Client: Which surface of the target does this minibinder cover? The target is gluconokinase from Dekkera bruxellensis.

Target sequence: MTPSDHLIFIGGPSGTGKTTIATLLAQRLNGHYIEGDEYHPKANIDKMANGIPLTDEDRWPWLKKAQSDMKFETDERYIIVSCSLLKKKYRDFIREQNRESPISVKMFMLYDDFDQIYMRMTNRKGHYMKAGMLKSQFADLELPKDDEASVGVFKVYCKNKDPSKIEAEIVHAL

Starting binder, 63 residues: SIERRIIAQIIFVHALEYASDLEGEKKVDEMMEIMSEAGLNASREDVKKLMKINEEIYERANQ

Folding the sequences together gives this model.
């Protein structure tokens, strides 16, 4: 029996703790962590240019073709990705791109009340978020419903929960 | 590698998100610029195919 490979996305608006939860989960599962915000367009072109180098082998056509034969090429059985994925159509796209892969895909959308996130973000040393940016993210947010839960896309309410509690809820749903 | 493939998917999703207020060929132009700046070079034809796949998935899911 070959161990199954797992691709797990931790999503949600800024300030919900995506990076914290994804890092804790990767540590618990001895998995590989990818910070999806490093690849945000025009956020910091020098950082993005220093990311994973793309070669001719990474060109678009083989990306689609290789999906049916893809397996993890690492000793790690878990890849954990932090990425907002605020709208259902973005989650559906990722799932479709991996549909024929022998890789299990699950997504956990972290969410909290606007006021809780806003207070947390304004109270953090060295962090700052304008209320307009947070409002825009909440307007974009499409929380998964029960139909998405049936295909491995879950919402996780963060209010008054320590990161360890949130992580435990995710682990139970794996 | 699977990691590179996942990152390419993330880059495409970010491009869709950033260009969400655009439509038609203008949206394709903006997406290609964003993706190229992130190091993911896809032909205009391939970008359009993926955008069409994304639209079809959305339509099926919301019927």
């Amino acid at each position: 029996m070959t161990p199954s490979d797992h691709l797990i996305f931790i999503g949600g608006p800024s300030g919900t703790g995506k990076t914290t939860i994804a890092t804790l989960l990767a540590q618990r599962l001895n998995g590989h962590y990818i910070e999806g915000d490093e690849y945000h367009p025009k956020a910091n072109i020098d950082k993005m240019a220093n990311g994973i180098p793309l070669t001719d082998e990474d060109r678009w056509p083989w990306l689609k073709k290789a999906q049916s034969d893809m397996k993890f090429e690492t000793d790690e059985r878990y890849i954990i990705v932090s990425c907002s994925l605020l709208k259902k159509k973005y989650r559906d796209f990722i799932r479709e791109q991996n549909r024929e892969s022998p890789i299990s895909v699950k997504m956990f959308m972290l969410y909290d009340d606007f006021d809780q996130i806003y207070m947390r973000m304004t109270n953090r040393k060295g962090h700052y978020m304008k209320a307009g940016m947070l409002k825009s993210q909440f307007a974009d947010l499409e929380l998964p419903k029960d139909d998405e839960a049936s295909v491995g896309v879950f919402k996780v309410y963060c209010k008054n929960k320590d990161p360890s509690k949130i992580e435990a809820e995710i682990v139970h749903a794996l | 590698s699977i990691e590179r493939r996942i990152i390419a998917q993330i880059i495409f999703v970010h491009a869709l998100e950033y260009a969400s207020d655009l439509e038609g060929e203008k949206k394709v132009d903006e997406m290609m610029e964003i993706m190229s700046e992130a190091g993911l070079n896809a032909s205009r034809e391939d970008v359009k195919k993926l955008m069409k796949i994304n639209e079809e998935i959305y339509e099926r899911a919301n019927q």

Consultant: A largely hydrophobic one, including the target's strand residues Leu7, Ile79 and Val81 and helical residues Tyr39, Tyr90 and Phe93. The binder's first helix makes most of the contacts, helped by the second and third. All structures and binding changes here are computed predictions, not observations.

Client: The first design is R4N/G39F. The binder's Arg4, in the first helix, touches target Ile52 and forms a salt bridge with Asp58, while loop residue Gly39 grazes target Leu54. Is the pair tolerated without loss of affinity?

Consultant: No, predicted affinity falls sharply, so the start remains our reference, the best design so far. The binder sits differently, with Asn4 skimming target Met70 and Phe72, and Phe39 against target Phe93 and Gln97. Either change could be responsible.

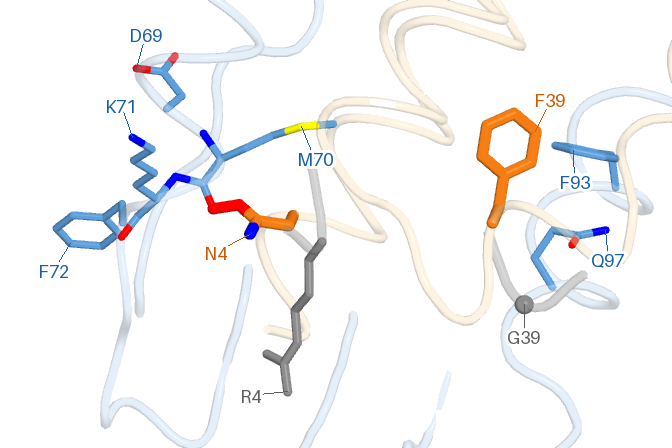
R4N/G39F near target Met70, Phe72, Phe93 and Gln97, with old side chains gray, new ones orange and target residues blue. Only one of the repeated predictions is pictured each time, with dashes for its possible hydrogen bonds; the discussion ignores those that don't recur across predictions.

Client: In the first helix, Ile10 rests on target Gly36 and Val81, and Phe12 on target Phe93. Is I10G/F12Y going to bind worse?

Consultant: Yes, far worse in the prediction, with no reliable placement of the binder. Glycine may leave a cavity and loosen the helix, but the tyrosine's hydroxyl could also contribute.

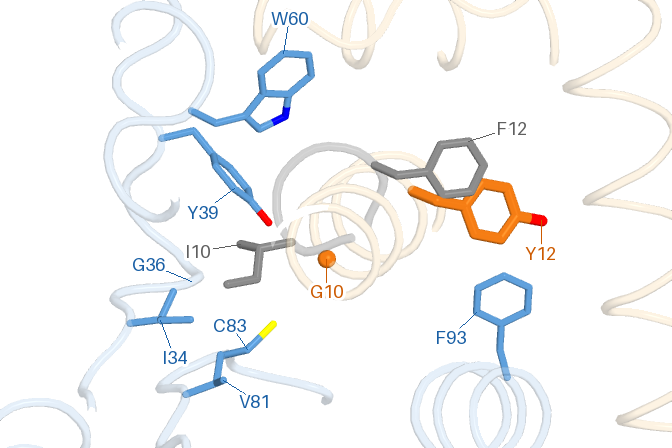
I10G/F12Y with target Gly36, Val81 and Phe93.

Client: In the third helix, Asn54 meets target Phe93, and Ala61 hardly reaches target Lys88 and Asp92. Does N54S/A61K bind less well than the reference?

Consultant: No, it is expected to bind about as well, and isn't kept. The binder shifts, but Ser54 still meets Phe93. Lys61 lies against target Asp92 and near Arg95, so attraction and repulsion may cancel.

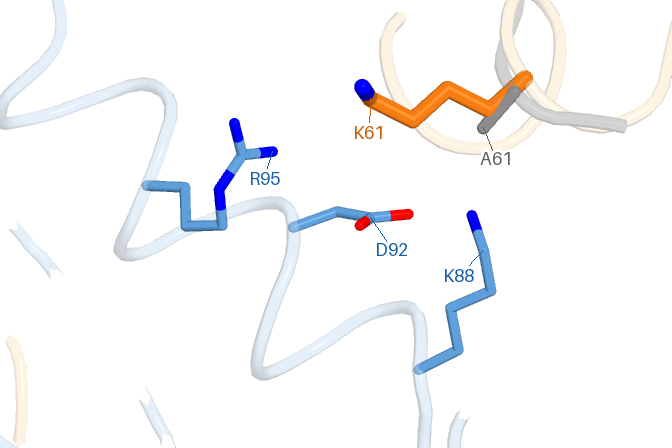
A61K with target Lys88, Asp92 and Arg95.

Client: Tyr58, on the same helix, leans on target Lys89. Is Y58D tolerated?

Consultant: Yes, with predicted affinity about unchanged, so the reference stays. Asp58 forms a salt bridge with that lysine, perhaps worth little because water competes for both charges.

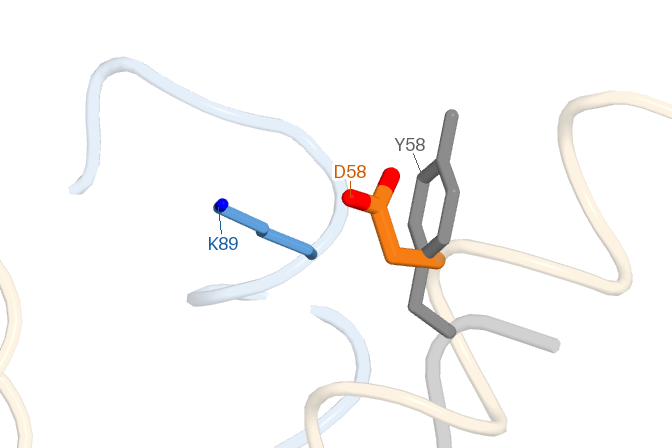
Y58D with target Lys89.

Client: Glu3, early in the first helix, hydrogen-bonds to target His32 and touches Ile34 and Ile52. Is E3V going to bind worse?

Consultant: No, it is predicted to bind better, and becomes the reference. Val3 itself only brushes the target, but the binder shifts, bringing Arg4 onto target Met70 and Ile7 onto target Ile34. Removing a charge beside hydrophobic residues may let the helix settle more favorably.

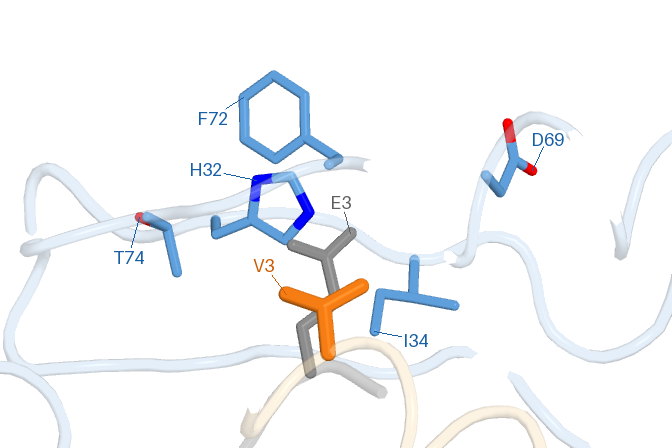
E3V with target His32, Ile34 and Phe72, the old binder overlaid on the new pose.

Client: Ser20, in a binder loop, has no lasting target contact. Does S20P bind less well than this new reference?

Consultant: Yes, less well as modelled, so it is dropped. Pro20 has no lasting contact either, and the contacts don't explain the loss. Proline might restrict the loop's shape.

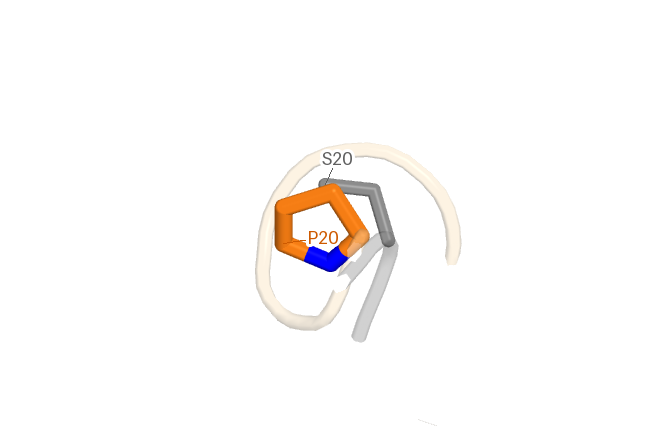
S20P, with no target residue close enough to draw.

Client: The binder's Arg4 now touches target Met70, and Ile7 nestles among target Ile34, Tyr39, Asp69 and Met70. Is R4M/I7Y tolerated without loss of affinity?

Consultant: No, computed affinity is lost. Met4 moves to target Phe72, Tyr7 retains only Ile34, and the shifted binder's His14 leaves target Tyr39 and His40. The ring may fit poorly, though neither change is isolated.

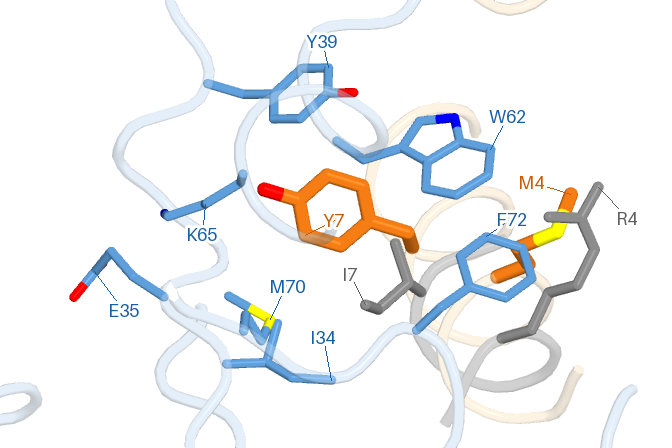
R4M/I7Y with target Ile34, Tyr39, Met70 and Phe72.

Client: Gln9, in the first helix, contacts target Gln97 and hydrogen-bonds to Asn98, while binder Ala61 grazes target Lys88 and Asp92. Is Q9F/A61V going to bind worse?

Consultant: Yes, much worse by prediction. Phe9 still meets Gln97 but cannot make the hydrogen bond, and Val61 remains marginal. That lost bond is a plausible cause, though the changes come together.

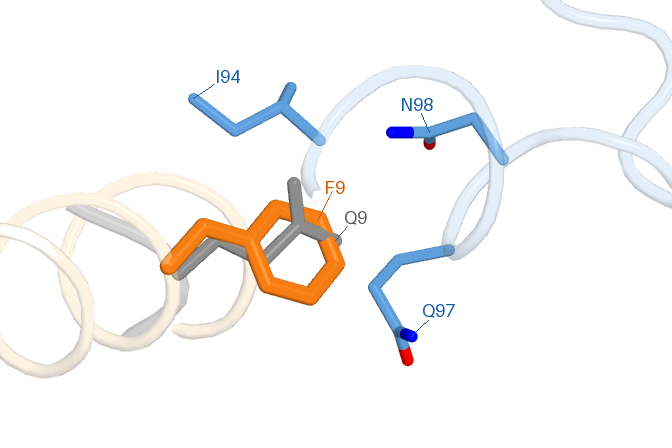
Q9F with target Ile94, Gln97 and Asn98.

Client: Late in the first helix, Glu17 hydrogen-bonds to target His40 and touches Tyr90, while Tyr18 rests on target Pro41. Does E17A/Y18F bind less well than the reference?

Consultant: Yes, its predicted binding is far weaker. Ala17 keeps only Tyr90, Phe18 adds target Ile45, and binder His14 switches its hydrogen bond from the backbone of target Gly36 to that of Tyr39. Disturbing these polar contacts may outweigh the added packing.

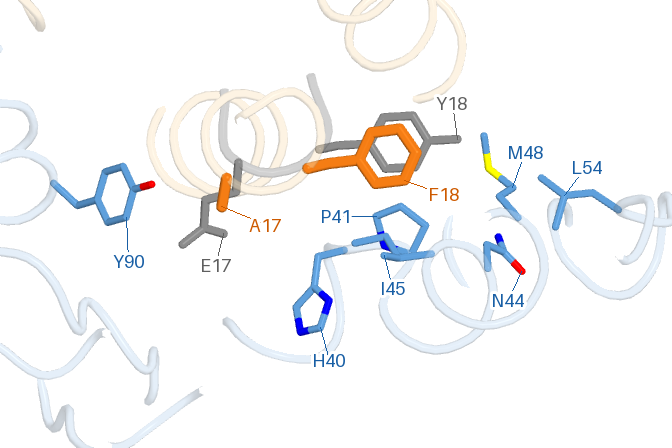
E17A/Y18F with target His40, Pro41, Ile45 and Tyr90.

Client: Back to binder Ile7, among target Ile34, Tyr39, Asp69 and Met70. Is I7R tolerated?

Consultant: No, modelled affinity drops. The binder shifts, Arg7 touches target Ile52 instead, and Arg4 trades target Met70 for Asp58. Like tyrosine, arginine fails to keep isoleucine's set of contacts, suggesting this patch prefers a compact aliphatic side chain.

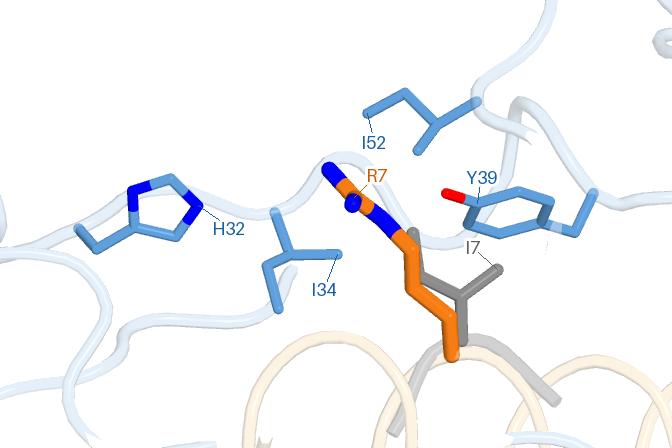
I7R with target Ile34, Tyr39 and Ile52, the old binder overlaid on the new pose.

Client: Binder Tyr58 still leans on target Lys89. Is Y58L going to bind worse?

Consultant: No, about equally in the prediction, and it isn't adopted. Leucine contacts the lysine as tyrosine and aspartate do, so this position seems permissive.

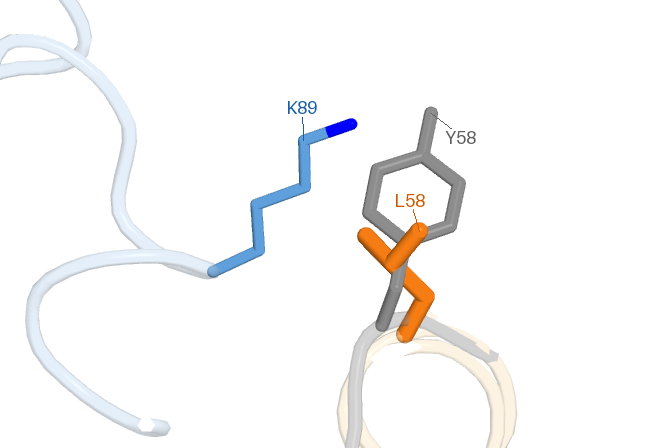
Y58L with target Lys89.

Client: In the first helix, Ile2 touches target Ser4 and Ile79, and Arg4 touches target Met70. Does I2L/R4E bind less well than the reference?

Consultant: Yes, it is expected to bind less well. Leu2 meets target Asp5, Ile79 and Ile103, and Glu4 stays on Met70, while binder Glu33 and Glu37 lose target Trp60. The charge reversal is the more drastic change, but this pair cannot establish blame.

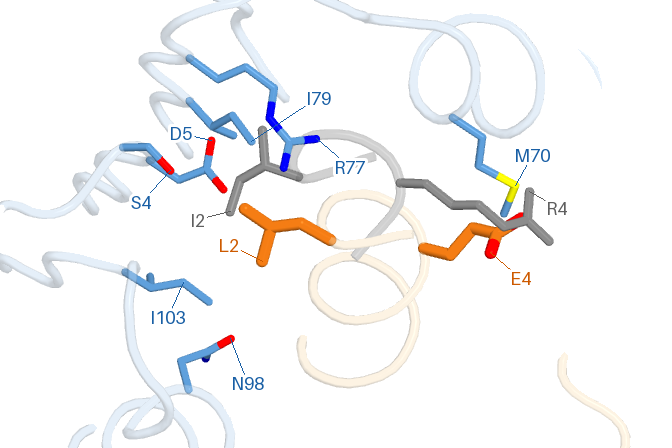
I2L/R4E with target Asp5, Met70, Ile79 and Ile103.

Client: Val13, in the first helix, sits against target Tyr90, Phe93 and Ile94. Ile53, in the third, skims target Phe93, Glu96 and Gln97. Is V13W/I53L tolerated?

Consultant: No, the predicted loss is large. Leu53 settles against Phe93 and Glu96, but Trp13 keeps only Tyr90, and binder His14 loses its bond to target Gly36. Tryptophan may be too bulky, although the leucine could share the blame.

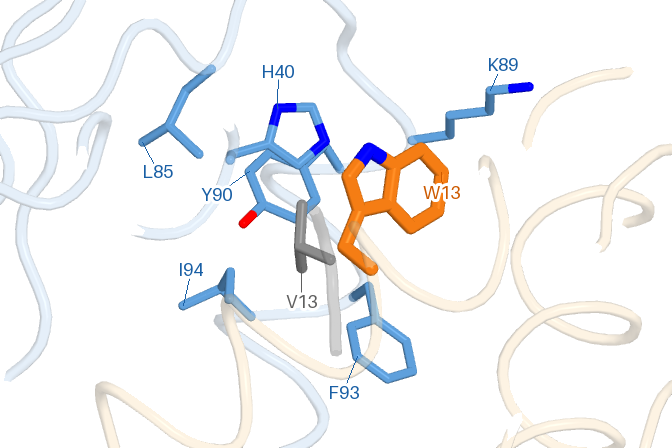
V13W with target Tyr90, Phe93 and Ile94.

Client: Ala38, in the second helix, touches target Leu63, while binder Asn54 now only brushes target Lys89, Tyr90 and Phe93. Is A38M/N54F going to bind worse?

Consultant: No, better by prediction, and it becomes the reference. Met38 lies on target Tyr39 and Pro41, Phe54 presses against all three residues the asparagine brushes, and binder Ile10 and Ile11 gain target Tyr39. Fuller hydrophobic packing probably helps, even though binder Glu17 loses its bond to target His40. Neither change can take sole credit.

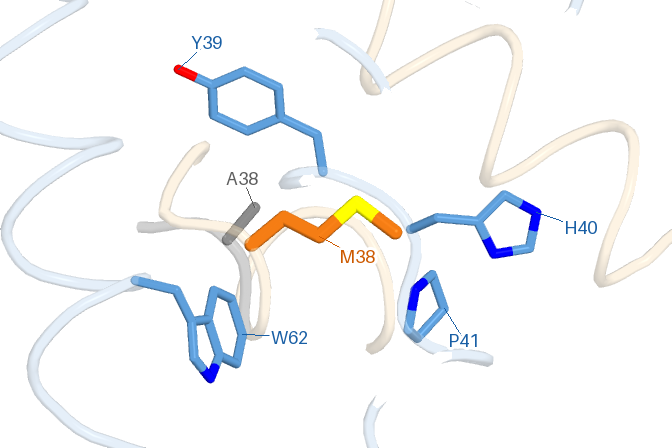
A38M with target Tyr39, His40, Pro41 and Trp62, the old binder overlaid on the new pose.

Client: Binder Val13 still contacts target Tyr90, Phe93 and Ile94. Does V13L bind less well than this reference?

Consultant: No, about as well as modelled, so valine stays. Leucine keeps all three contacts, unlike tryptophan, suggesting there is room for modest growth.

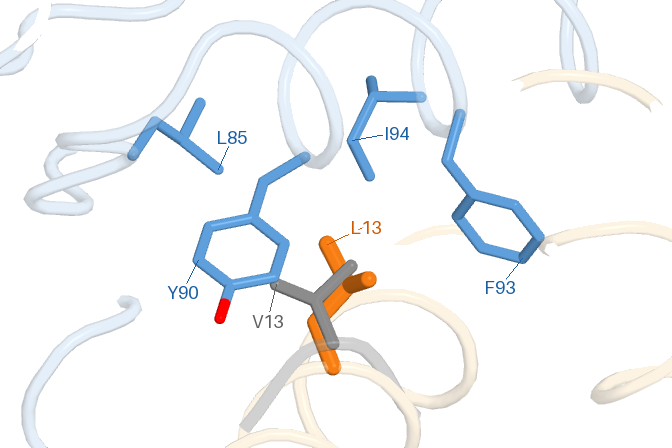
V13L with target Leu85, Tyr90, Phe93 and Ile94.

Client: Binder Ala61 scarcely reaches target Lys88 and Asp92. Is A61F tolerated?

Consultant: Yes, with computed affinity essentially unchanged, and it isn't kept. Phe61 contacts target Asp92 and Glu96, and its backbone hydrogen-bonds to Lys88. This charged edge may offer a hydrophobic ring little reward.

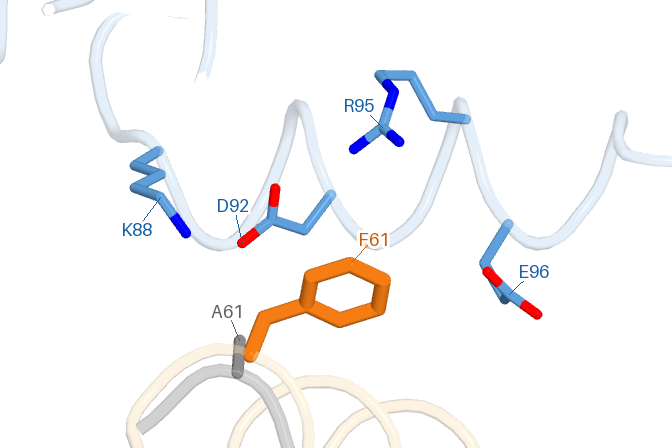
A61F with target Lys88, Asp92, Arg95 and Glu96.

Client: S20P/A61F combines that marginal site with the loop serine that lacks steady contacts. Is it going to bind worse?

Consultant: Yes, predicted binding is far worse, and no dependable bound arrangement emerges. Proline is the likelier cause, since it harms the earlier reference on its own, whereas A61F alone is neutral.

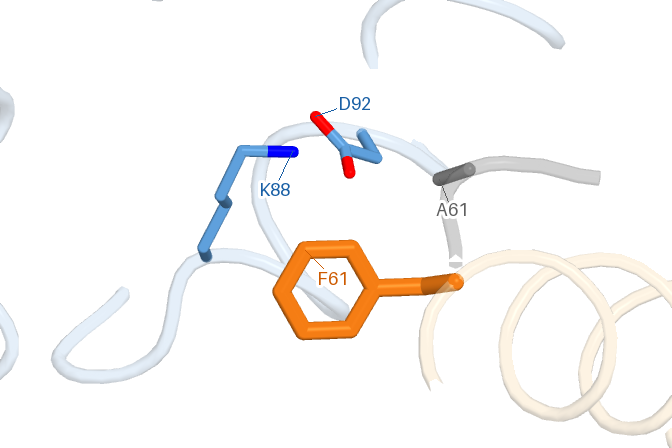
A61F with target Lys88 and Asp92, the variant overlaid on the earlier design's pose.

Client: Binder Ile2 now rests only on target Ile79. Does I2L bind less well than the reference?

Consultant: No, it is predicted to bind about equally, so the reference stands. Leu2 keeps Ile79 and adds target Ile103. That points toward R4E in the earlier I2L/R4E loss, though the background differs.

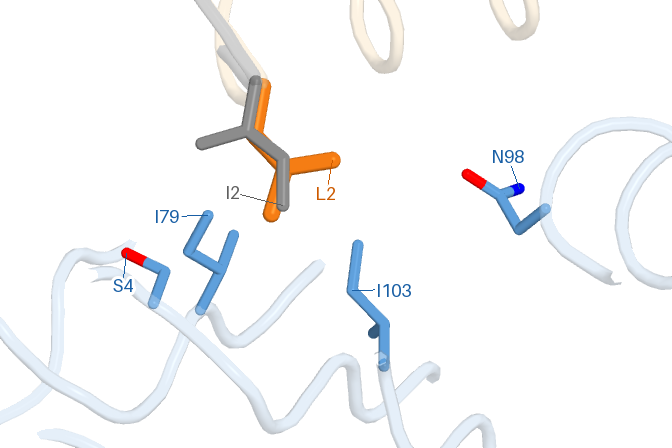
I2L with target Ser4, Ile79 and Ile103.

Client: Which design is best overall?

Consultant: The one carrying E3V/A38M/N54F. It is predicted to bind far better than the start, with a confidently modelled interface.

Final sequence: SIVRRIIAQIIFVHALEYASDLEGEKKVDEMMEIMSEMGLNASREDVKKLMKIFEEIYERANQ

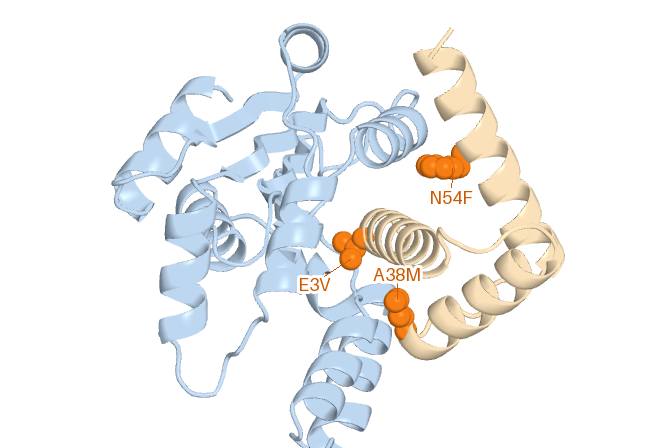
The whole final complex, target pale blue and binder pale orange, with the E3V/A38M/N54F side chains as orange spheres.

Client: What does this target want from a binder?

Consultant: The predictions favor a first helix with an aliphatic face: Ile2 and Ile6 on target Ile79, Ile7 on target Ile34 and Met70, Ile10 and Ile11 on target Tyr39, and valine or leucine at 13 against target Tyr90, Phe93 and Ile94. Hydrogen bonds accompany that face, from Gln9 to target Asn98 and from His14 to the backbone of target Gly36.

They also favor valine over glutamate at binder position 3 and, as a pair, methionine at 38 and phenylalanine at 54 to cover the target's aromatic patches. Binder positions 58 and 61 face charged residues and accept variety without predicted gain.

They disfavor proline at binder position 20 and arginine at 7. On the weaker evidence of paired changes, they also argue against replacing Arg4 or Gln9, against glycine at 10, against large rings at 7 or 13, and against E17A/Y18F.